Scientist: The target is a response regulator transcription factor from Adlercreutzia, possibly a single domain of it.

Target sequence: LPVRVPLEARCAALAEPFVLSPREAEILVYLARGFSHTYIAKDLVLSVSTVRTHVRNIYRKLGIGKREELIHLVVEE

Starting nanobody, numbered sequentially: DVQLQASGGGSVQAGGSLRLSCVASQNVERFYLMGWYRQVPGSQRERVALITRRNIEYAGSVEGRFTISRDNAKNSIYLQMNNLKPEDSAVYYCRAFRGRDYWGQGTQVTVSS

Predicted structure:
């Protein structure tokens, strides 16, 4: 069957119950791809401080503490 | 390949109770989340109850009436539905997530007034 489900779709499925803002949902995909906060800030034209705040909120909403946990949640075994 | 089988639906009068079961083909502890969703024809599927490793959450419309639980030994989750209302009539689906979504086939709940 199956083409592997794209990372963006896996992130969306993970996040569905947690009511992320549109910006948080966007940043979630960057985090899952392994991009640094500095890269995200540059690419989205945000301050690094703003990115850090979004990341903290994302992790709080998902009930995780760090990016390694996020990656684990979106990678199929 | 994860398979989920939902059962326990049926017809009941308003005020009655039903218990739904969802049996997974793998250990339910391995999923980040499991839960129950429901759908009325012509509408989007809506979340009813979720259980994660940390939290249990309910839709506001069912809180206080429905209880989700997990039995790791039986690889199952349950939805105890009390004080059922006609508005609860729907096809109920169980969901599991780890890396991707897995959905059961659904079980019909019909509540007559």
């Amino acid at each position: 069957l199956p083409v592997r489900v794209p990372l963006e779709a896996r992130c969306a499925a993970l996040a569905e119950p947690f009511v992320l803002s549109p910006r948080e949902a966007e940043i979630l995909v960057y985090l899952a791809r392994g991009f640094s906060h500095t890269y995200i800030a540059k690419d989205l034209v945000l301050s690094v401080s703003t990115v850090r705040t979004h990341v903290r909120n994302i992790y709080r909403k998902l009930g995780i503490g760090k990016r390694e946990e996020l990656i684990h949640l979106v990678v199929e075994e | 390949d994860v398979q989920l089988q939902a059962s326990g639906g049926g017809s009941v009068q308003a005020g009655g109770s039903l218990r739904l079961s969802c049996v997974a083909s793998q250990n339910v502890e391995r999923f980040y989340l499991m839960g129950w969703y429901r759908q009325v024809p012509g509408s989007q599927r809506e979340r009813v109850a979720l259980i994660t490793r940390r939290n249990i959450e309910y839709a506001g419309s069912v809180e206080g009436r429905f209880t989700i639980s997990r039995d790791n030994a039986k690889n199952s989750i349950y939805l105890q539905m009390n004080n059922l209302k006609p508005e609860d009539s729907a096809v109920y689906y169980c969901r599991a997530f780890r890396g991707r979504d897995y959905w059961g086939q659904g079980t019909q709940v019909t509540v007559s007034s």

Colleague: Every structure here is computed, and designs are judged by predicted interface scores instead of measured affinities.

Scientist: What happens with the binder's Arg95 to Trp? This CDR3 arginine forms a salt bridge with the target's Glu16 and a hydrogen bond to its Ala13 backbone.

Colleague: The candidate ranks worse and cannot be placed reliably on the target. Tryptophan is neutral, so losing the charge pairing is a likely cause.

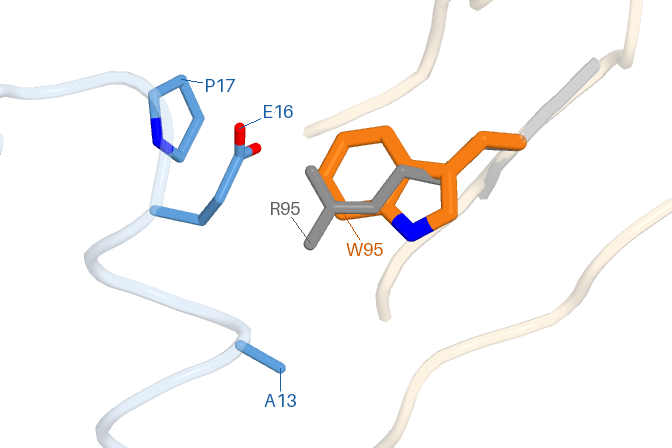
Arg95 to Trp overlaid on the earlier pose, with the old side chain gray, the new one orange and target Ala13, Glu16 and Pro17 blue. In every panel, a dashed line is a polar contact in that particular model; the text goes by what most predictions agree on, which may be fewer bonds.

Scientist: And Arg54 to Trp, in CDR2? The arginine lies against the target's Gly63 and hydrogen bonds to its backbone.

Colleague: Predicted affinity falls, and the pose becomes uncertain. A rigid ring may be unable to follow the target's loop as a flexible arginine can.

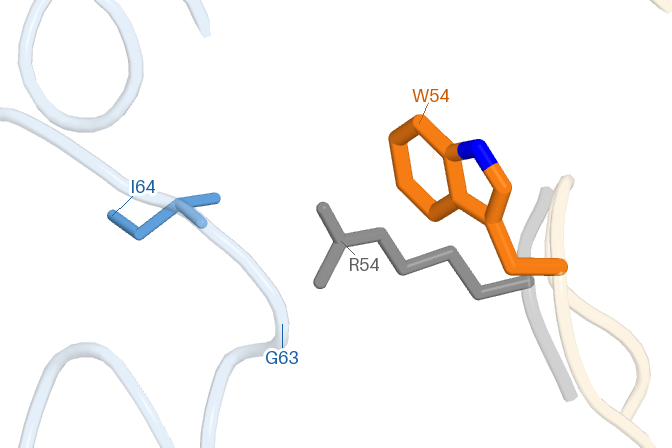
Arg54 to Trp overlaid on the earlier pose, near target Gly63 and Ile64.

Scientist: What about Arg95 to Tyr, replacing the partner of the target's Ala13 and Glu16?

Colleague: It is inferior by the score, with no dependable pose. A hydroxyl can donate a hydrogen bond but apparently cannot stand in for the positive charge.

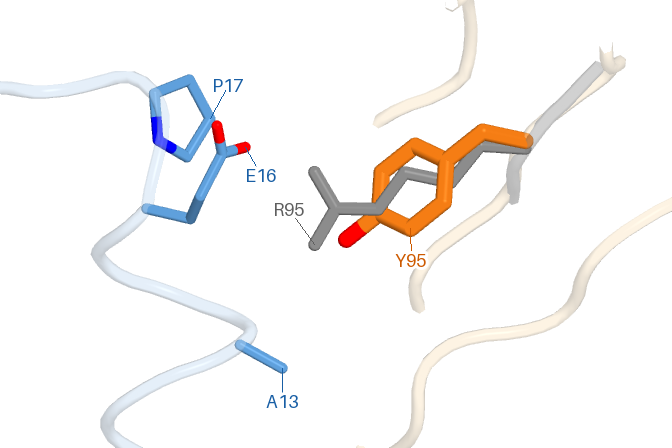
Arg95 to Tyr overlaid on the earlier pose, near target Ala13, Glu16 and Pro17.

Scientist: In CDR1, Glu29 makes no lasting contact with the target. How does Glu29 to Ser fare?

Colleague: It ranks better and becomes the best design so far. The serine makes no lasting contact either, but the binder's Arg47 gains a salt bridge with the target's Glu16, and its Arg100 meets the target's Arg10. Shedding a negative charge may suit this acidic site, though any effect is indirect.

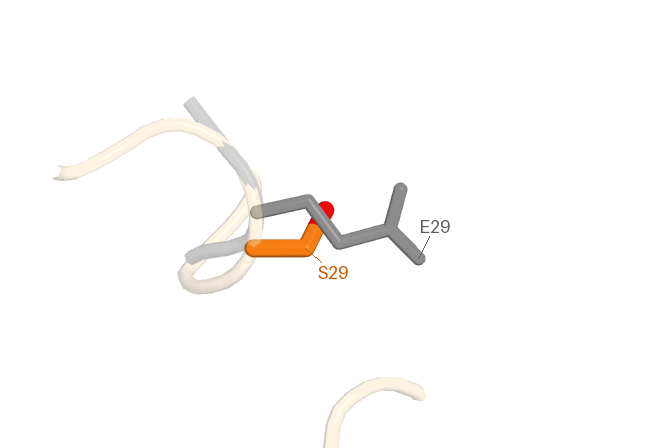
Glu29 to Ser, with no target residue close enough to draw.

Scientist: With Ser29 carried forward, what does Gly99 to Asp do? This CDR3 glycine has a backbone hydrogen bond to the backbone of the target's Leu73.

Colleague: Predicted affinity decreases sharply, and no trustworthy pose emerges. The new carboxylate would sit near the target's Glu76 and Glu77, so repulsion is plausible.

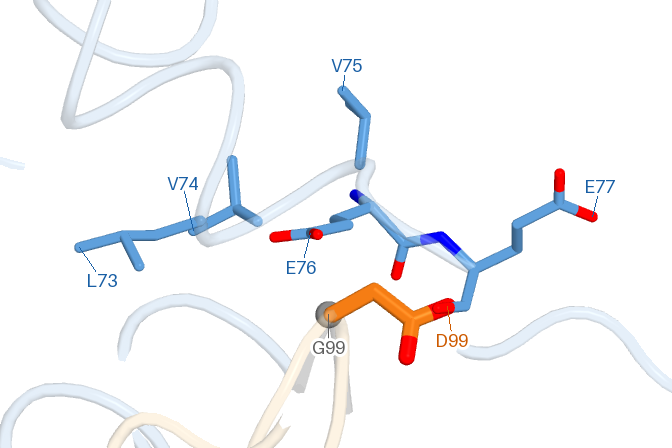
Gly99 to Asp overlaid on the earlier pose, near target Leu73, Glu76 and Glu77.

Scientist: Next door, Arg98 only grazes the target's Leu73, Glu76 and Glu77. What about Arg98 to Glu?

Colleague: That is a poorer predicted binder, whose placement is unclear. Even with so little contact, a positive charge may help the loop sit beside those glutamates.

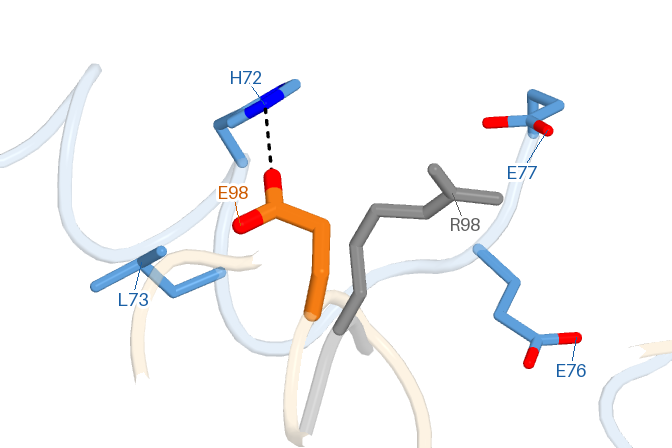
Arg98 to Glu, near target His72, Leu73, Glu76 and Glu77.

Scientist: How does Arg95 to Leu compare? The arginine still bonds to the target's Ala13 backbone and Glu16.

Colleague: It ranks far worse and has no convincing pose. Leucine offers neither charge nor a side-chain hydrogen bond. All three replacements point to a need for the pairing with Glu16.

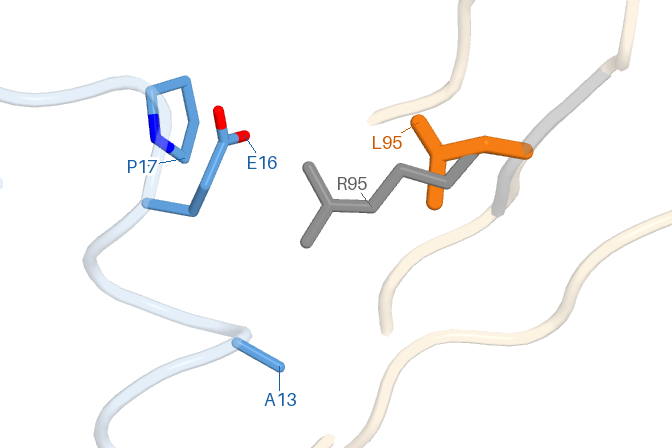
Arg95 to Leu overlaid on the earlier pose, near target Ala13, Glu16 and Pro17.

Scientist: And Arg30 to Lys, at a CDR1 position with no consistent target contact?

Colleague: Predicted affinity is about unchanged, so Arg30 stays. Lysine keeps the charge and likewise finds no regular partner.

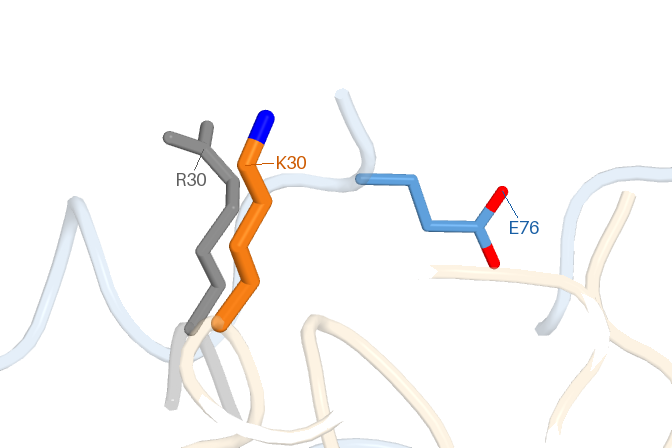
Arg30 to Lys, near target Glu76.

Scientist: Leu33, also in CDR1, rests against the target's Pro17. What comes of Leu33 to Ser?

Colleague: The candidate ranks worse. Serine hydrogen bonds to the Pro17 backbone and touches the target's Pro17 and Phe18, but the binder shifts. Its Asn55 gains a bond to the target's Arg60 backbone, while its Tyr32 loses the target's Leu14 and Leu62. Leucine's nonpolar bulk probably seats the binder better on this hydrophobic patch.

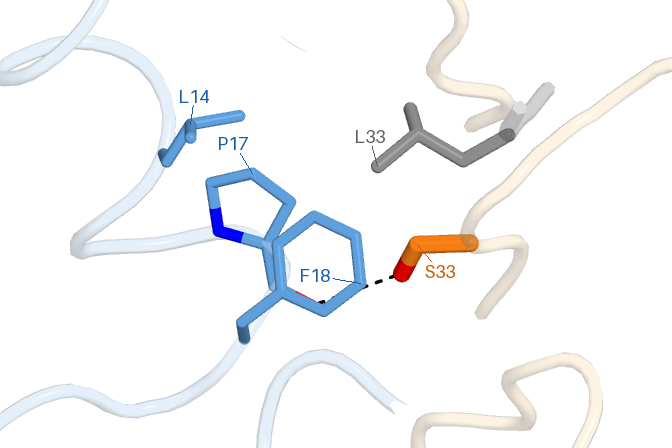
Leu33 to Ser, near target Leu14, Pro17 and Phe18.

Scientist: What about Arg54 to Leu? In the best design so far, the arginine lies against the target's Gly63.

Colleague: Predicted affinity falls steeply, and the pose is unresolved. Since tryptophan also ranks worse, the position seems to favor arginine's reach and charged, hydrogen-bonding tip over hydrophobic bulk.

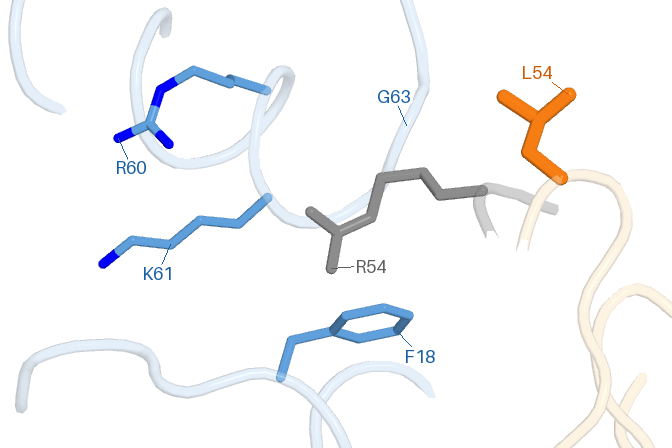
Arg54 to Leu overlaid on the earlier pose, near target Phe18, Arg60, Lys61 and Gly63.

Scientist: Glu57 in CDR2 just brushes the target's Pro17. How does Glu57 to Val do?

Colleague: It is inferior by the score and lacks a reliable pose. So faint a contact does not explain the result.

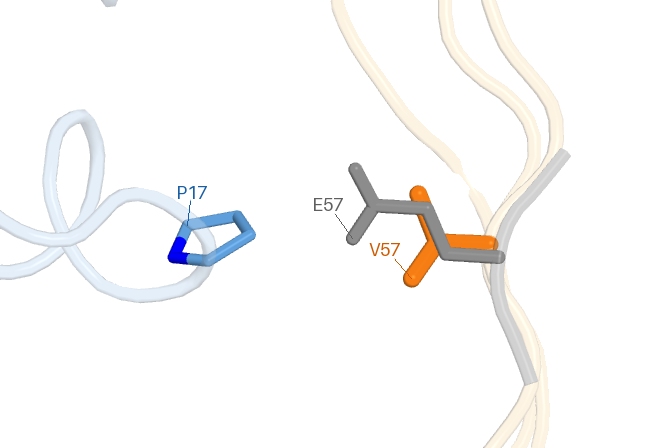
Glu57 to Val, near target Pro17.

Scientist: Then there is Tyr32 to Arg, in CDR1. The tyrosine nestles against the target's Leu14, Phe18 and Leu73 and hydrogen bonds to its Leu62 backbone.

Colleague: This is a much poorer predicted binder, with no credible placement. Swapping a flat ring for a charge probably fits badly among those hydrophobic residues.

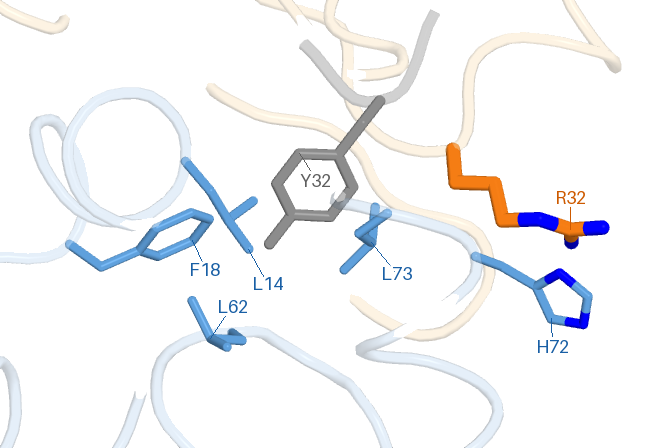
Tyr32 to Arg, near target Leu14, Phe18, Leu62 and Leu73.

Scientist: And Arg98 to Ser, given the arginine's light contact with the target's Leu73, Glu76 and Glu77?

Colleague: It ranks far worse, with the pose in doubt. Neutral serine costs more than glutamate, so repulsion cannot be the whole explanation here. Both the length and the charge of arginine may matter.

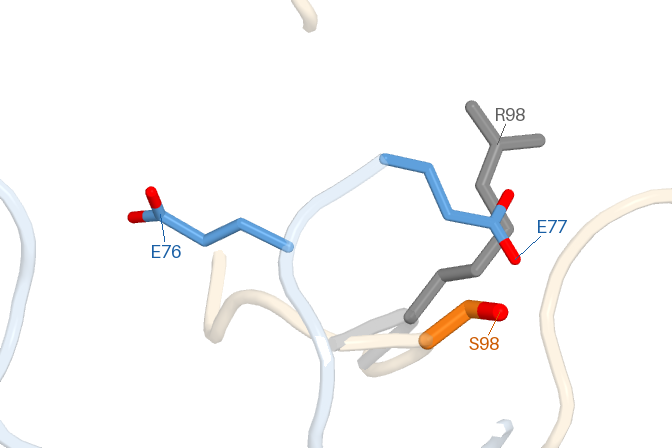
Arg98 to Ser, near target Glu76 and Glu77.

Scientist: What happens with Gly99 to Tyr, where the glycine bonds to the target's Leu73 backbone?

Colleague: Predicted affinity rises greatly, making this the best design so far. Tyrosine lies against the target's Leu73, Val75 and Glu76 and hydrogen bonds to the backbone of its His72 and Val75. The ring probably covers surface that glycine leaves bare.

The pose also shifts. The binder's Tyr32 gives up the target's Leu14, Phe18 and Leu62 and bonds to its His72 backbone. The binder's Leu33 now meets the target's Phe18, and its Arg54 bonds to the target's Ile64 backbone.

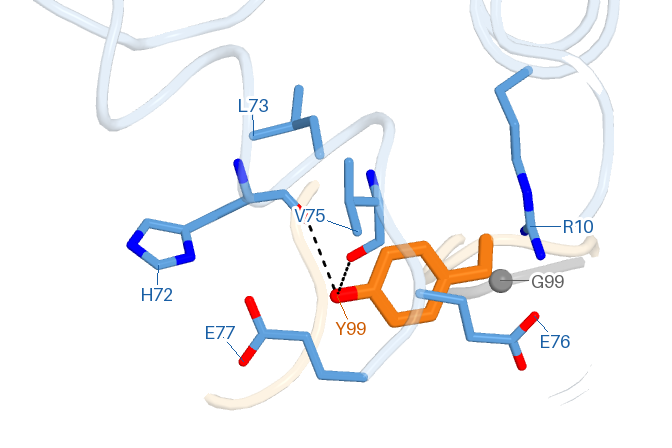
Gly99 to Tyr with the old binder overlaid on the new pose, near target His72, Leu73, Val75 and Glu76.

Scientist: From that design, what about Tyr99 to Arg, replacing the ring beside the target's His72, Leu73, Val75 and Glu76?

Colleague: Predicted affinity decreases. Arginine forms a salt bridge with the target's Glu77, but the ring's contacts go, as do the bonds from the binder's Tyr32 and Arg54 to the target's His72 and Ile64. Charge pairing seems worth less here than aromatic packing.

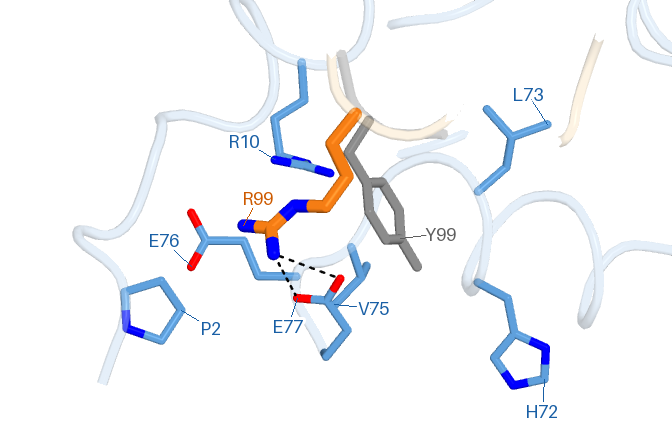
Tyr99 to Arg, near target His72, Leu73, Val75, Glu76 and Glu77.

Scientist: Asp101 in CDR3 sits close to the target's Glu16, which is also negative. What does Asp101 to Ser do?

Colleague: It is superior by the score and is now the best design so far. Serine holds no persistent target contact, so the gain probably comes from relieving repulsion.

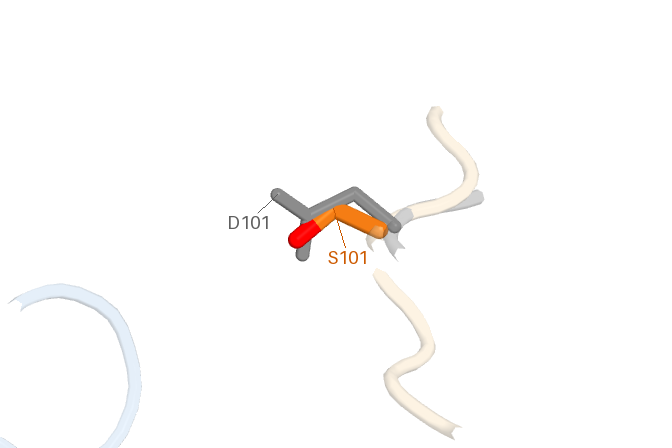
Asp101 to Ser, with no target residue close enough to draw.

Scientist: With Ser101 kept, how does Tyr32 to Leu fare? The tyrosine touches the target's Leu73 and bonds to its His72 backbone.

Colleague: The candidate ranks far worse. Leucine still touches Leu73, but the His72 bond is gone, and the binder's Tyr99 loses its hold on the target's His72, Leu73 and Val75. A ring at position 32 may help support the one at 99.

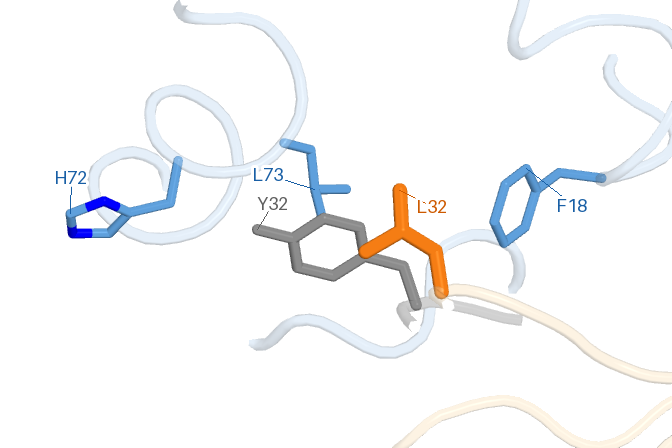
Tyr32 to Leu, near target Phe18, His72 and Leu73.

Scientist: And Tyr32 to Trp, at that same contact with the target's His72 and Leu73?

Colleague: It ranks about level, so tyrosine stays. Tryptophan lacks the hydrogen bond but spreads over the target's Ile64, His72 and Leu73. The binder's Arg54 moves its bond from the target's Ile64 to Gly63, and its Tyr99 loses Leu73. Taken with arginine and leucine, this suggests an aromatic ring is what position 32 needs.

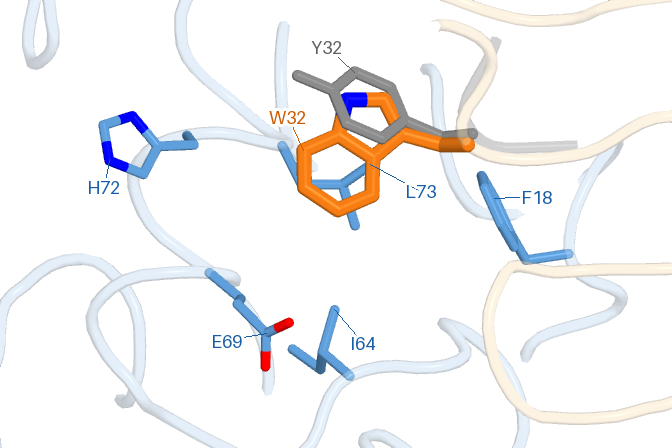
Tyr32 to Trp, near target Phe18, Ile64, His72 and Leu73.

Scientist: What about Tyr99 to Phe? The tyrosine bonds to the target's His72 and Val75 backbone and lies against its Leu73, Val75 and Glu76.

Colleague: Predicted affinity holds about steady, and Tyr99 is retained. Phenylalanine keeps the packing without the hydrogen bonds, which suggests the ring supplies most of the benefit.

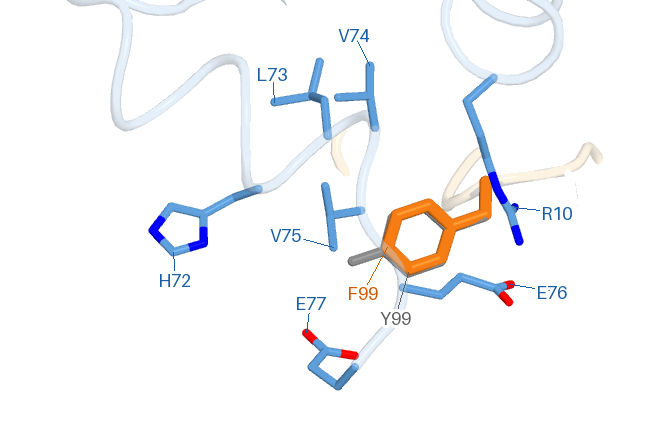
Tyr99 to Phe, near target His72, Leu73, Val75 and Glu76.

Scientist: Which design is best overall?

Colleague: The one with three substitutions: Glu29 to Ser, Gly99 to Tyr and Asp101 to Ser. It ranks far better than the start, though its predicted interface is only moderately confident.

Final sequence: DVQLQASGGGSVQAGGSLRLSCVASQNVSRFYLMGWYRQVPGSQRERVALITRRNIEYAGSVEGRFTISRDNAKNSIYLQMNNLKPEDSAVYYCRAFRYRSYWGQGTQVTVSS

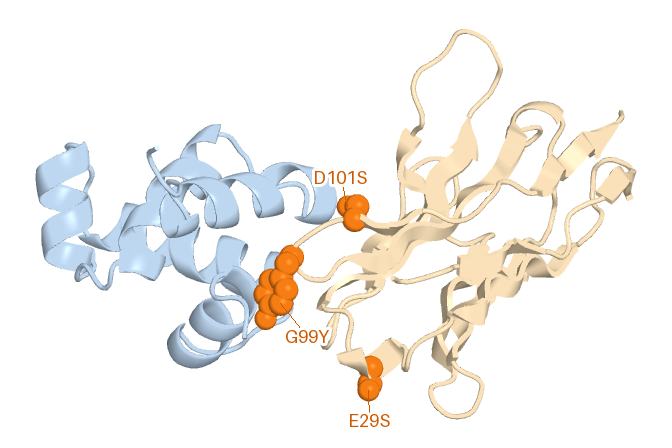
The final complex, with the target pale blue, the binder pale orange and the side chains that differ from the start as orange spheres.

Scientist: So what does this target want from a binder?

Colleague: The predictions favor aromatic rings at binder positions 32 and 99, against the target's His72 to Glu76 stretch: Tyr or Trp at 32, and Tyr or Phe at 99. The binder's Leu33, Thr52 and Phe97 cover the target's Phe18, with Phe97 also reaching Leu14 and Pro17, although only position 33 among these is varied.

Around that core they favor arginine at binder position 95, paired with the target's Glu16, and at 54, which ends up bonded to the target's Ile64 backbone and Glu69. The binder's Glu57, finally paired with the target's Arg60, is worth keeping, as is its Arg98, whose role is less clear.

They disfavor negative charge at binder positions 98, 99 and 101, near the target's glutamates, and prefer serine to glutamate at 29. They also disfavor giving up either ring, shrinking Leu33 to serine, or trading Arg54 or Arg95 for hydrophobic bulk.